# Tuning a nanobody against a Rhodanobacter LprI-domain protein

The target is the lysozyme inhibitor LprI N-terminal domain-containing protein from Rhodanobacter sp. B04.

Target sequence: MIRIFLRLFLVLGSTQCLAQKADYELMPKKVLLQMTTVNVLIPQARSQQADFQSAIGEAMASRVASCELRHLEGTTTDSEARVLYFTWGAGQKREKEEVVAKFGNDDYTSAIAKYVDAVSDCLEETILLKKKLLEIAQASP

Starting nanobody, numbered sequentially along the chain: QVQLVESGGALVQPGGSLRLSCAASGFTFSIFLVRWYRQAPGKEREWVAGMLVFLGLTSYEDSVKGRFTISRDDARNTVYLQMNSLKPEDTAVYYCNVLSDDIYWGQGTQVTVSS

Modelled complex:
Amino acid sequence: MIRIFLRLFLVLGSTQCLAQKADYELMPKKVLLQMTTVNVLIPQARSQQADFQSAIGEAMASRVASCELRHLEGTTTDSEARVLYFTWGAGQKREKEEVVAKFGNDDYTSAIAKYVDAVSDCLEETILLKKKLLEIAQASP
Amino acid sequence: QVQLVESGGALVQPGGSLRLSCAASGFTFSIFLVRWYRQAPGKEREWVAGMLVFLGLTSYEDSVKGRFTISRDDARNTVYLQMNSLKPEDTAVYYCNVLSDDIYWGQGTQVTVSS
Repeated sequence: MIRIFLRLFLVLGSTQCLAQKADYELMPKKVLLQMTTVNVLIPQARSQQADFQSAIGEAMASRVASCELRHLEGTTTDSEARVLYFTWGAGQKREKEEVVAKFGNDDYTSAIAKYVDAVSDCLEETILLKKKLLEIAQASP
Repeated sequence: QVQLVESGGALVQPGGSLRLSCAASGFTFSIFLVRWYRQAPGKEREWVAGMLVFLGLTSYEDSVKGRFTISRDDARNTVYLQMNSLKPEDTAVYYCNVLSDDIYWGQGTQVTVSS
């Protein structure tokens, strides 16, 4: 019992301790981006499904999140991913001035531009796919 | 019926300013993304600016950064493009674009920057 908890504590405790102080500085970029996407875009996509078939709406939200993660993984630096996480991905929106004070205006501006571009491209791609799927579903086999 | 109607295009001198408007009507679903595109004679339509509506976040094409500003008036359901320090190479038909349940385009408004 105690030896198992000590091993788990050394692994989990080190991660939790560092995460409590400055968790975003130790998190892998992929995790930062996944949490940023999930904490902001999935709630937004769900709130906008009220007038759609829920199954198609859930597939659309999942596709957007996956597309955005792939785009941001390929386009952002580690610093930019930390900016996005600090701004929204931790579950709280921070004001631009606070984020700029911590990371600088260049990293903030670049991170936001890359985020907007990824979301824009992925929303467009997913809307076009949804239209194609609805056309297929309406056609008899 | 969904409609996007652009207005505000004009002939202006270099260094001048214009404000384009895009009036949105007939939407039954939320608007996710608003964009401005432009098309110069003999060229392909190119992206100029975009806004994520939920977060109010904006992005701009490099040649217009610092000169153009995209904004939205929720009360009027209208999107704007403020264009300052206009140059002859900004001459184009400007199109409003909206992503909602589908992708919608306006009919365009002509901007001409000439002495």

All structures and binding effects here are computed predictions, not measurements.

## CDR1 and the target's helices

Should p.Leu33Gln count as a gain-of-binding mutation? No, it is predicted to lose a great deal of binding, so the starting design remains the baseline. The binder's Leu33 rests against target Ser120, whereas the glutamine variant has no reliable placement on the target. A polar amide may be unwelcome here, but there are no new contacts to confirm that.

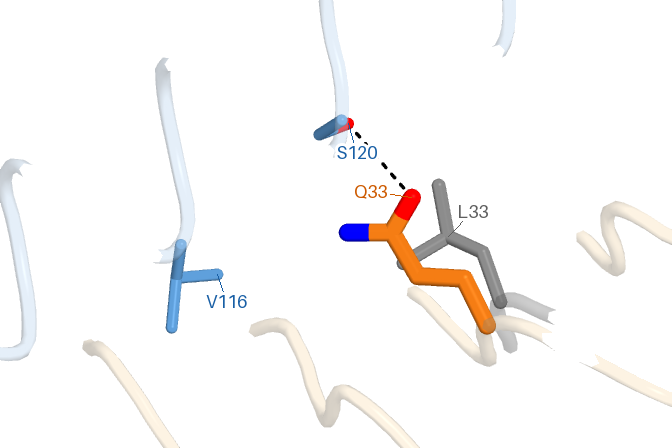
The p.Leu33Gln site near target Val116 and Ser120, with the old side chain gray, the new one orange and target residues blue. Only one of the repeated predictions is pictured each time, with dashes for its possible hydrogen bonds; a bond that most other predictions lack is treated as absent in the text.

Is p.Phe32Trp positive, negative or null for affinity? Null, by prediction, and the baseline stays. The binder's Phe32 lies against target Gln48 and Leu123. Tryptophan keeps those partners and also reaches target Ser47, but the larger ring brings no evident benefit.

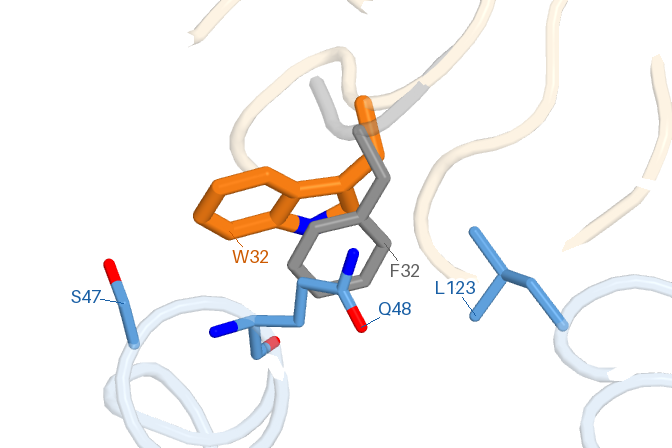
Mutation p.Phe32Trp beside target Ser47, Gln48 and Leu123.

How does p.Phe32Asn compare with the baseline? It is predicted to outperform it, and is carried forward. Like phenylalanine, asparagine touches target Gln48 and Leu123. Meanwhile, binder Leu33 gains target Val119, and binder Leu52 loses target Val116. An aromatic ring seems unnecessary here, and a small amide may suit the polar Gln48, although no hydrogen bond appears.

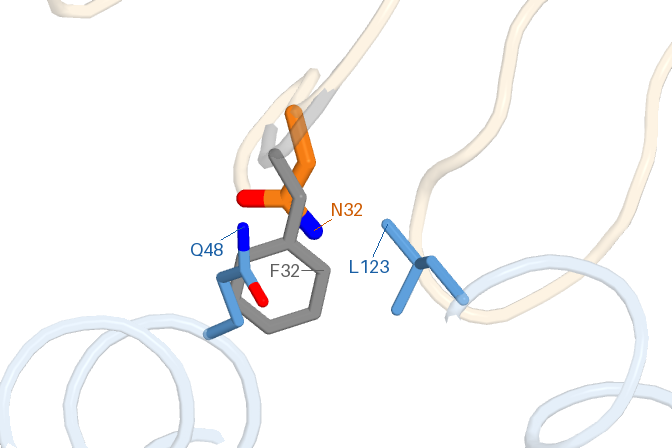
Mutation p.Phe32Asn beside target Gln48 and Leu123.

## CDR3 and the target's Lys131

Is p.Asp102Val likely to make the binder stickier? No, it is predicted to be far less sticky. The binder's Asp102 forms a salt bridge with target Lys131, which valine can touch but cannot pair with. Other contacts shift too, and a new backbone hydrogen bond from binder Ser100 to target Lys130 apparently fails to compensate.

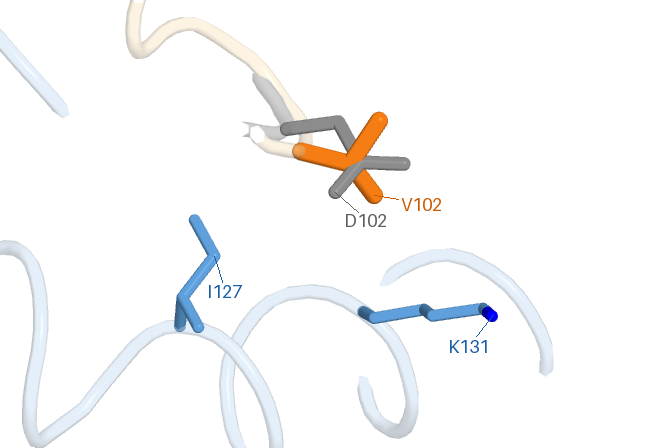
Mutation p.Asp102Val with target Ile127 and Lys131.

Should p.Asp102Asn be considered a gain-of-binding variant? No, it is expected to lose binding, so aspartate stays. Asparagine has nearly the same shape and still meets target Lys131, but a hydrogen bond replaces the salt bridge. Since the loss is smaller than with valine, neutral polarity seems to supply part of what the negative charge provides.

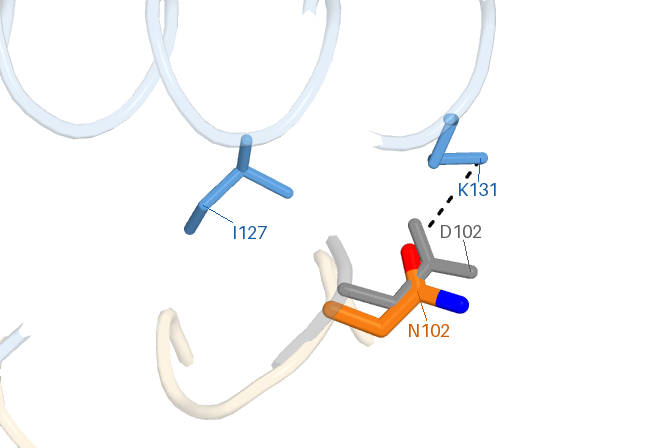
Mutation p.Asp102Asn with target Ile127 and Lys131.

## Around the target's Asp51 and Ile127

How does p.Ser30Tyr rate for affinity? Negative, in the prediction. Ser30 in CDR1 only grazes target Asp51, and tyrosine finds no lasting partner despite its reach. Binder Leu55 gains target Trp88 while binder Leu33 loses target Val119, but these shifts do not clearly explain the decline.

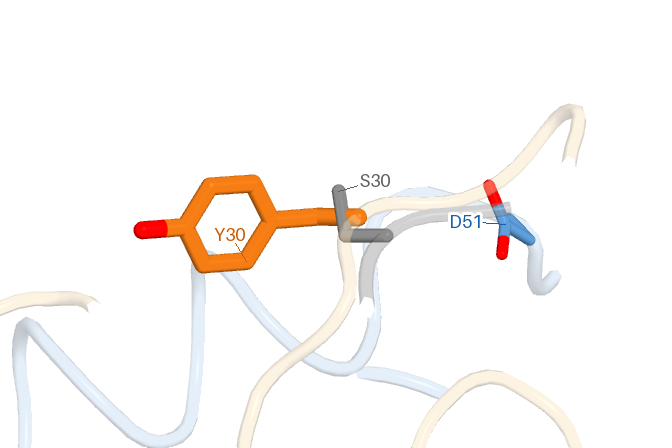
Mutation p.Ser30Tyr near target Asp51.

How does p.Leu99Met fare against the baseline? It is predicted to underperform. Leu99 in CDR3 nestles against target Leu123, Glu124 and Ile127, and methionine meets the same residues. Among several changes elsewhere, binder Ser59 loses its hydrogen bond to target Asp117. The branched leucine may seat the binder better than a longer, more flexible chain.

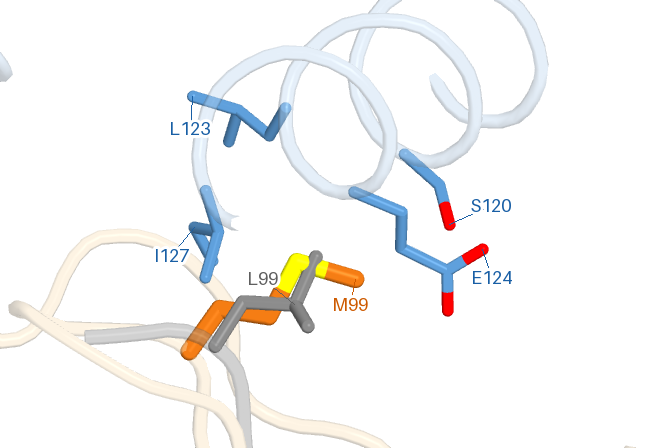
Mutation p.Leu99Met among target Ser120, Leu123, Glu124 and Ile127.

Is the binder likely to be stickier with p.Ser100Ile? No, its computed binding is much weaker. Binder Ser100 brushes target Ile127, while isoleucine makes no consistent contact. The hydrogen bond from binder Ser59 to target Asp117 again disappears, as do contacts made by binder Asn32 and Leu33. The effect may be indirect, perhaps through the shape of CDR3.

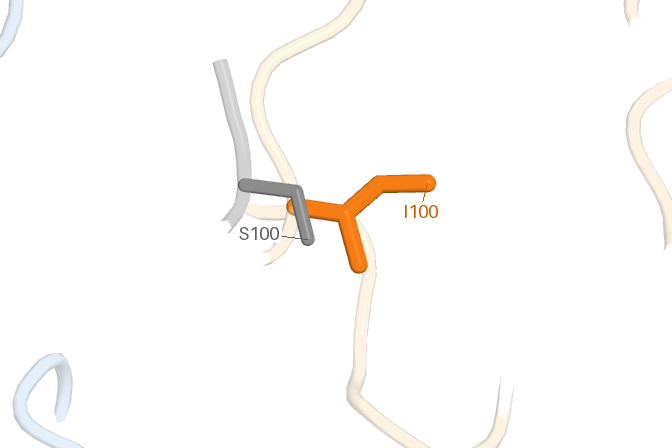
Mutation p.Ser100Ile, with no target residue close enough to draw.

Does p.Leu99Lys gain binding? No, this step brings a large predicted loss, and the baseline is unchanged. Leucine sits against target Leu123, Glu124 and Ile127, but the lysine variant yields no trustworthy complex. Although lysine could in principle pair with Glu124, putting a charge beside those hydrophobic neighbors plausibly costs more.

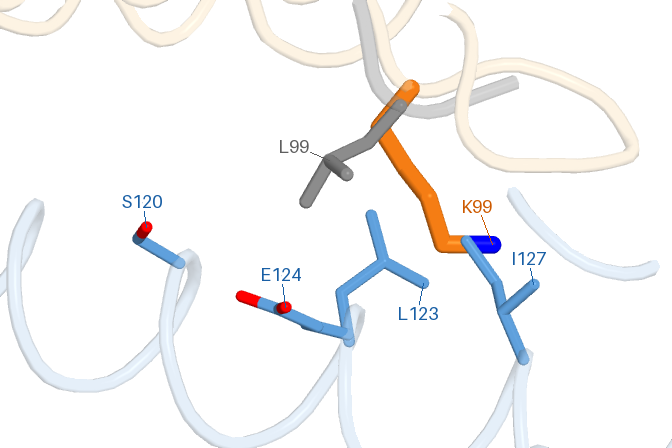
Mutation p.Leu99Lys laid onto the earlier design's pose, with target Ser120, Leu123, Glu124 and Ile127.

## Along CDR1

Is p.Leu33Val positive, negative or null for affinity? Positive, by prediction, and it joins Asn32 in the baseline. Valine keeps leucine's contact with target Ser120 and gives up target Val119. Binder Leu52 regains target Val116, and binder Leu99 now reaches Ser120. Given the glutamine result, this site seems to favor a compact nonpolar residue that lets its neighbors settle in.

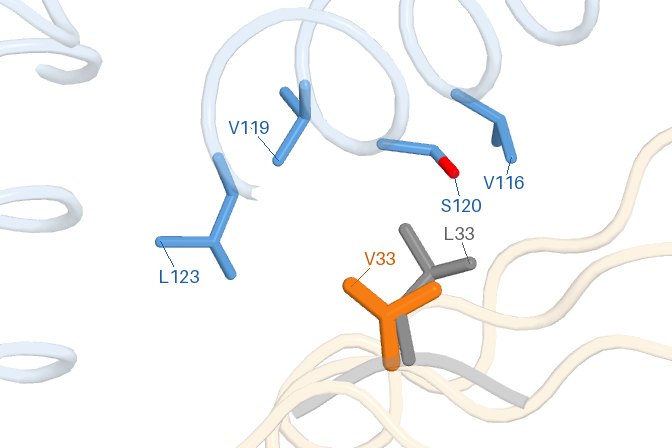
Mutation p.Leu33Val with target Val116, Val119, Ser120 and Leu123.

How does p.Phe29His measure up to the new baseline? It is expected to match it, and is not kept. In this baseline, binder Phe29 leans on target Ala50, while histidine touches the adjacent Asp51. Either ring seems acceptable here.

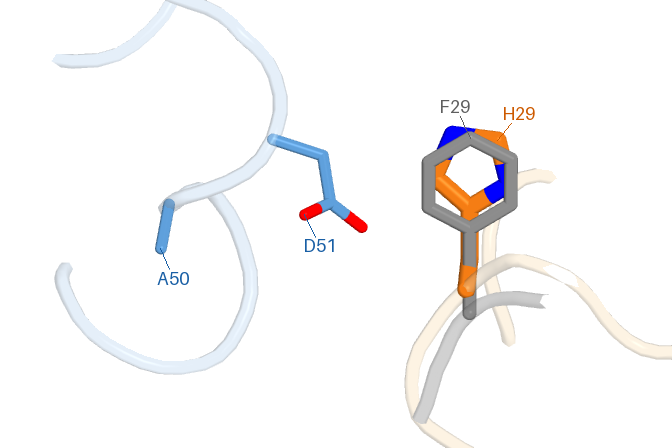
Mutation p.Phe29His beside target Ala50 and Asp51.

Is p.Arg35His likely to make the binder stickier? No, it is modelled as far less sticky. Binder Arg35 hydrogen-bonds to target Ser120 and forms a salt bridge with target Glu124. Histidine, shorter and mostly uncharged, keeps only the Ser120 bond, and binder Ser59 loses its bond to target Asp117. The missing charge pair is the likeliest cause.

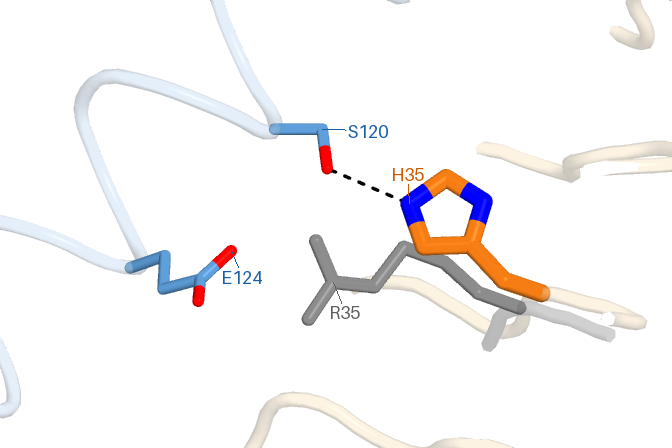
Mutation p.Arg35His with target Ser120 and Glu124.

## CDR2 and the surface around the target's Tyr115

Should p.Leu55Met count as a gain-of-binding mutation? No, its predicted effect is neutral, and the baseline holds. Binder Leu55 now only skims target Gln44 and Tyr115. Methionine settles against target Trp88 and Tyr115, yet the added nonpolar contact brings no apparent reward.

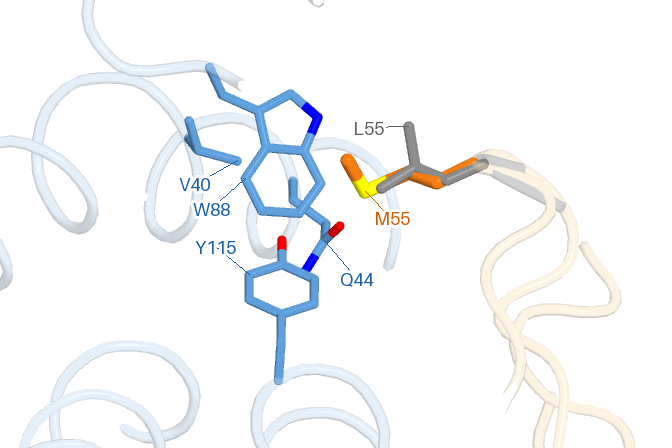
Mutation p.Leu55Met among target Val40, Gln44, Trp88 and Tyr115.

How does p.Leu55Asn rate for affinity? Positive, as computed, and it enters the baseline. Asparagine replaces leucine's glancing contacts with a hydrogen bond to target Tyr115, although binder Asn32 loses target Leu123 and binder Leu99 loses target Ser120. Set beside methionine, this suggests that a well-placed polar bond is worth more here than extra packing.

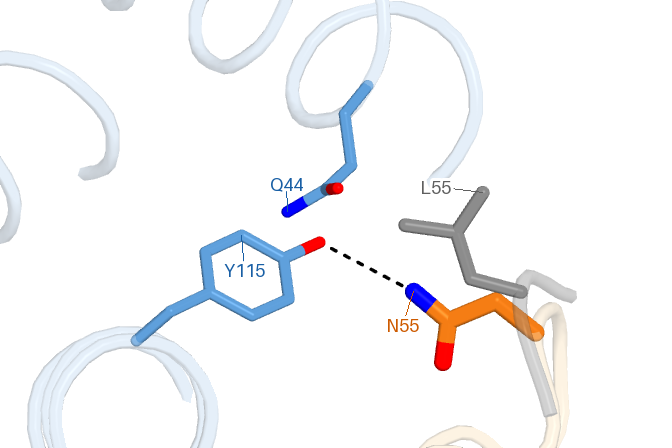
Mutation p.Leu55Asn beside target Gln44 and Tyr115.

How does p.Leu52Phe compare with this baseline? It is predicted to underperform by a wide margin. Both side chains lie against target Tyr115, Val116 and Val119, and binder Phe29 even gains a contact with the target's own Phe52. The contacts do not explain the loss, though the rigid ring may crowd a space that fits leucine.

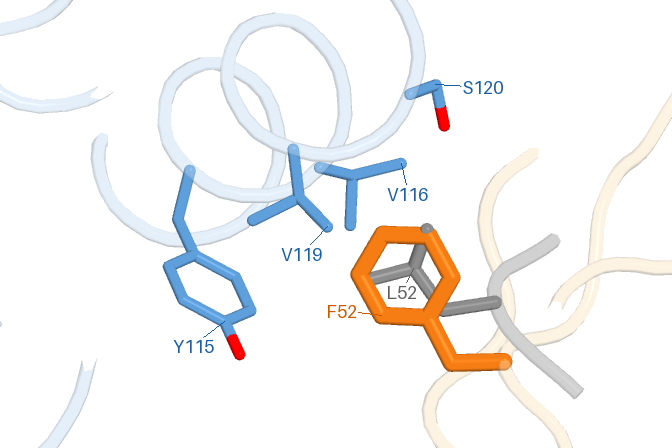
Mutation p.Leu52Phe with target Tyr115, Val116, Val119 and Ser120.

Is the binder likely to be stickier with p.Ser59Tyr? No, it is expected to be less sticky, so serine stays. Binder Ser59 touches target Ala113 and Val116 and hydrogen-bonds to target Asp117. Tyrosine rests against all of these but bonds to target Ser120 instead. Serine's short reach may be what places its hydroxyl well for the aspartate.

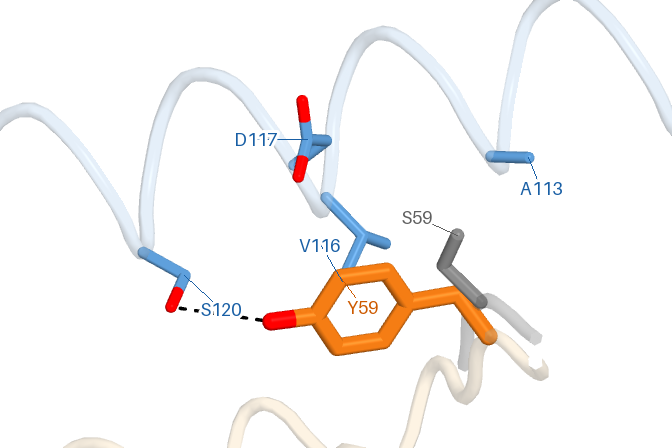
Mutation p.Ser59Tyr with target Ala113, Val116, Asp117 and Ser120.

## The whole interface

The best design carries p.Phe32Asn, p.Leu33Val and p.Leu55Asn, and is predicted to bind far better than the starting nanobody, with a confidently modelled interface.

Final sequence: QVQLVESGGALVQPGGSLRLSCAASGFTFSINVVRWYRQAPGKEREWVAGMLVFNGLTSYEDSVKGRFTISRDDARNTVYLQMNSLKPEDTAVYYCNVLSDDIYWGQGTQVTVSS

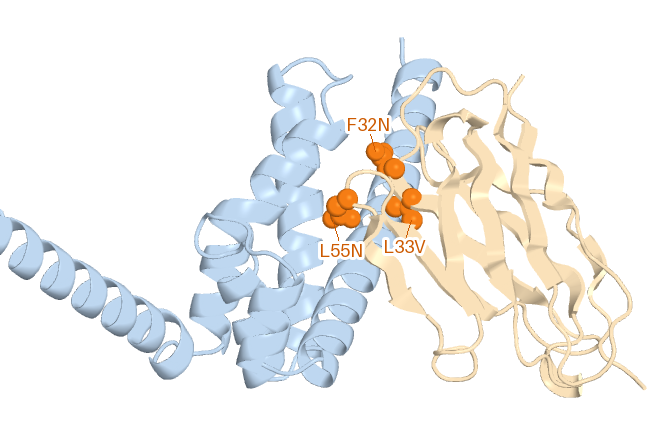
The final complex, with the target pale blue, the binder pale orange and the side chains that differ from the start as orange spheres.

What does this target want from a binder? The predictions favor close nonpolar packing along its helical stretch from Ile112 to Lys131, secured by complementary charges. The binder does best with a long, positive Arg35 facing target Glu124 and a negative Asp102 facing target Lys131. Leucine is the preferred shape among those tried at binder positions 52 and 99, as is the smaller valine at 33. Binder Phe54, Leu57 and Ile103 add further packing, though no step tests them.

The predictions also favor small polar side chains at particular binder sites: asparagine at 32, Asn55 bonding to target Tyr115, and Ser59 bonding to target Asp117. They argue against removing either salt bridge, placing glutamine at 33 or lysine at 99, and adding bulk at 30, 52, 59 or 100. Every retained mutation makes a side chain smaller, so on this surface fit and chemistry appear to matter more than reach.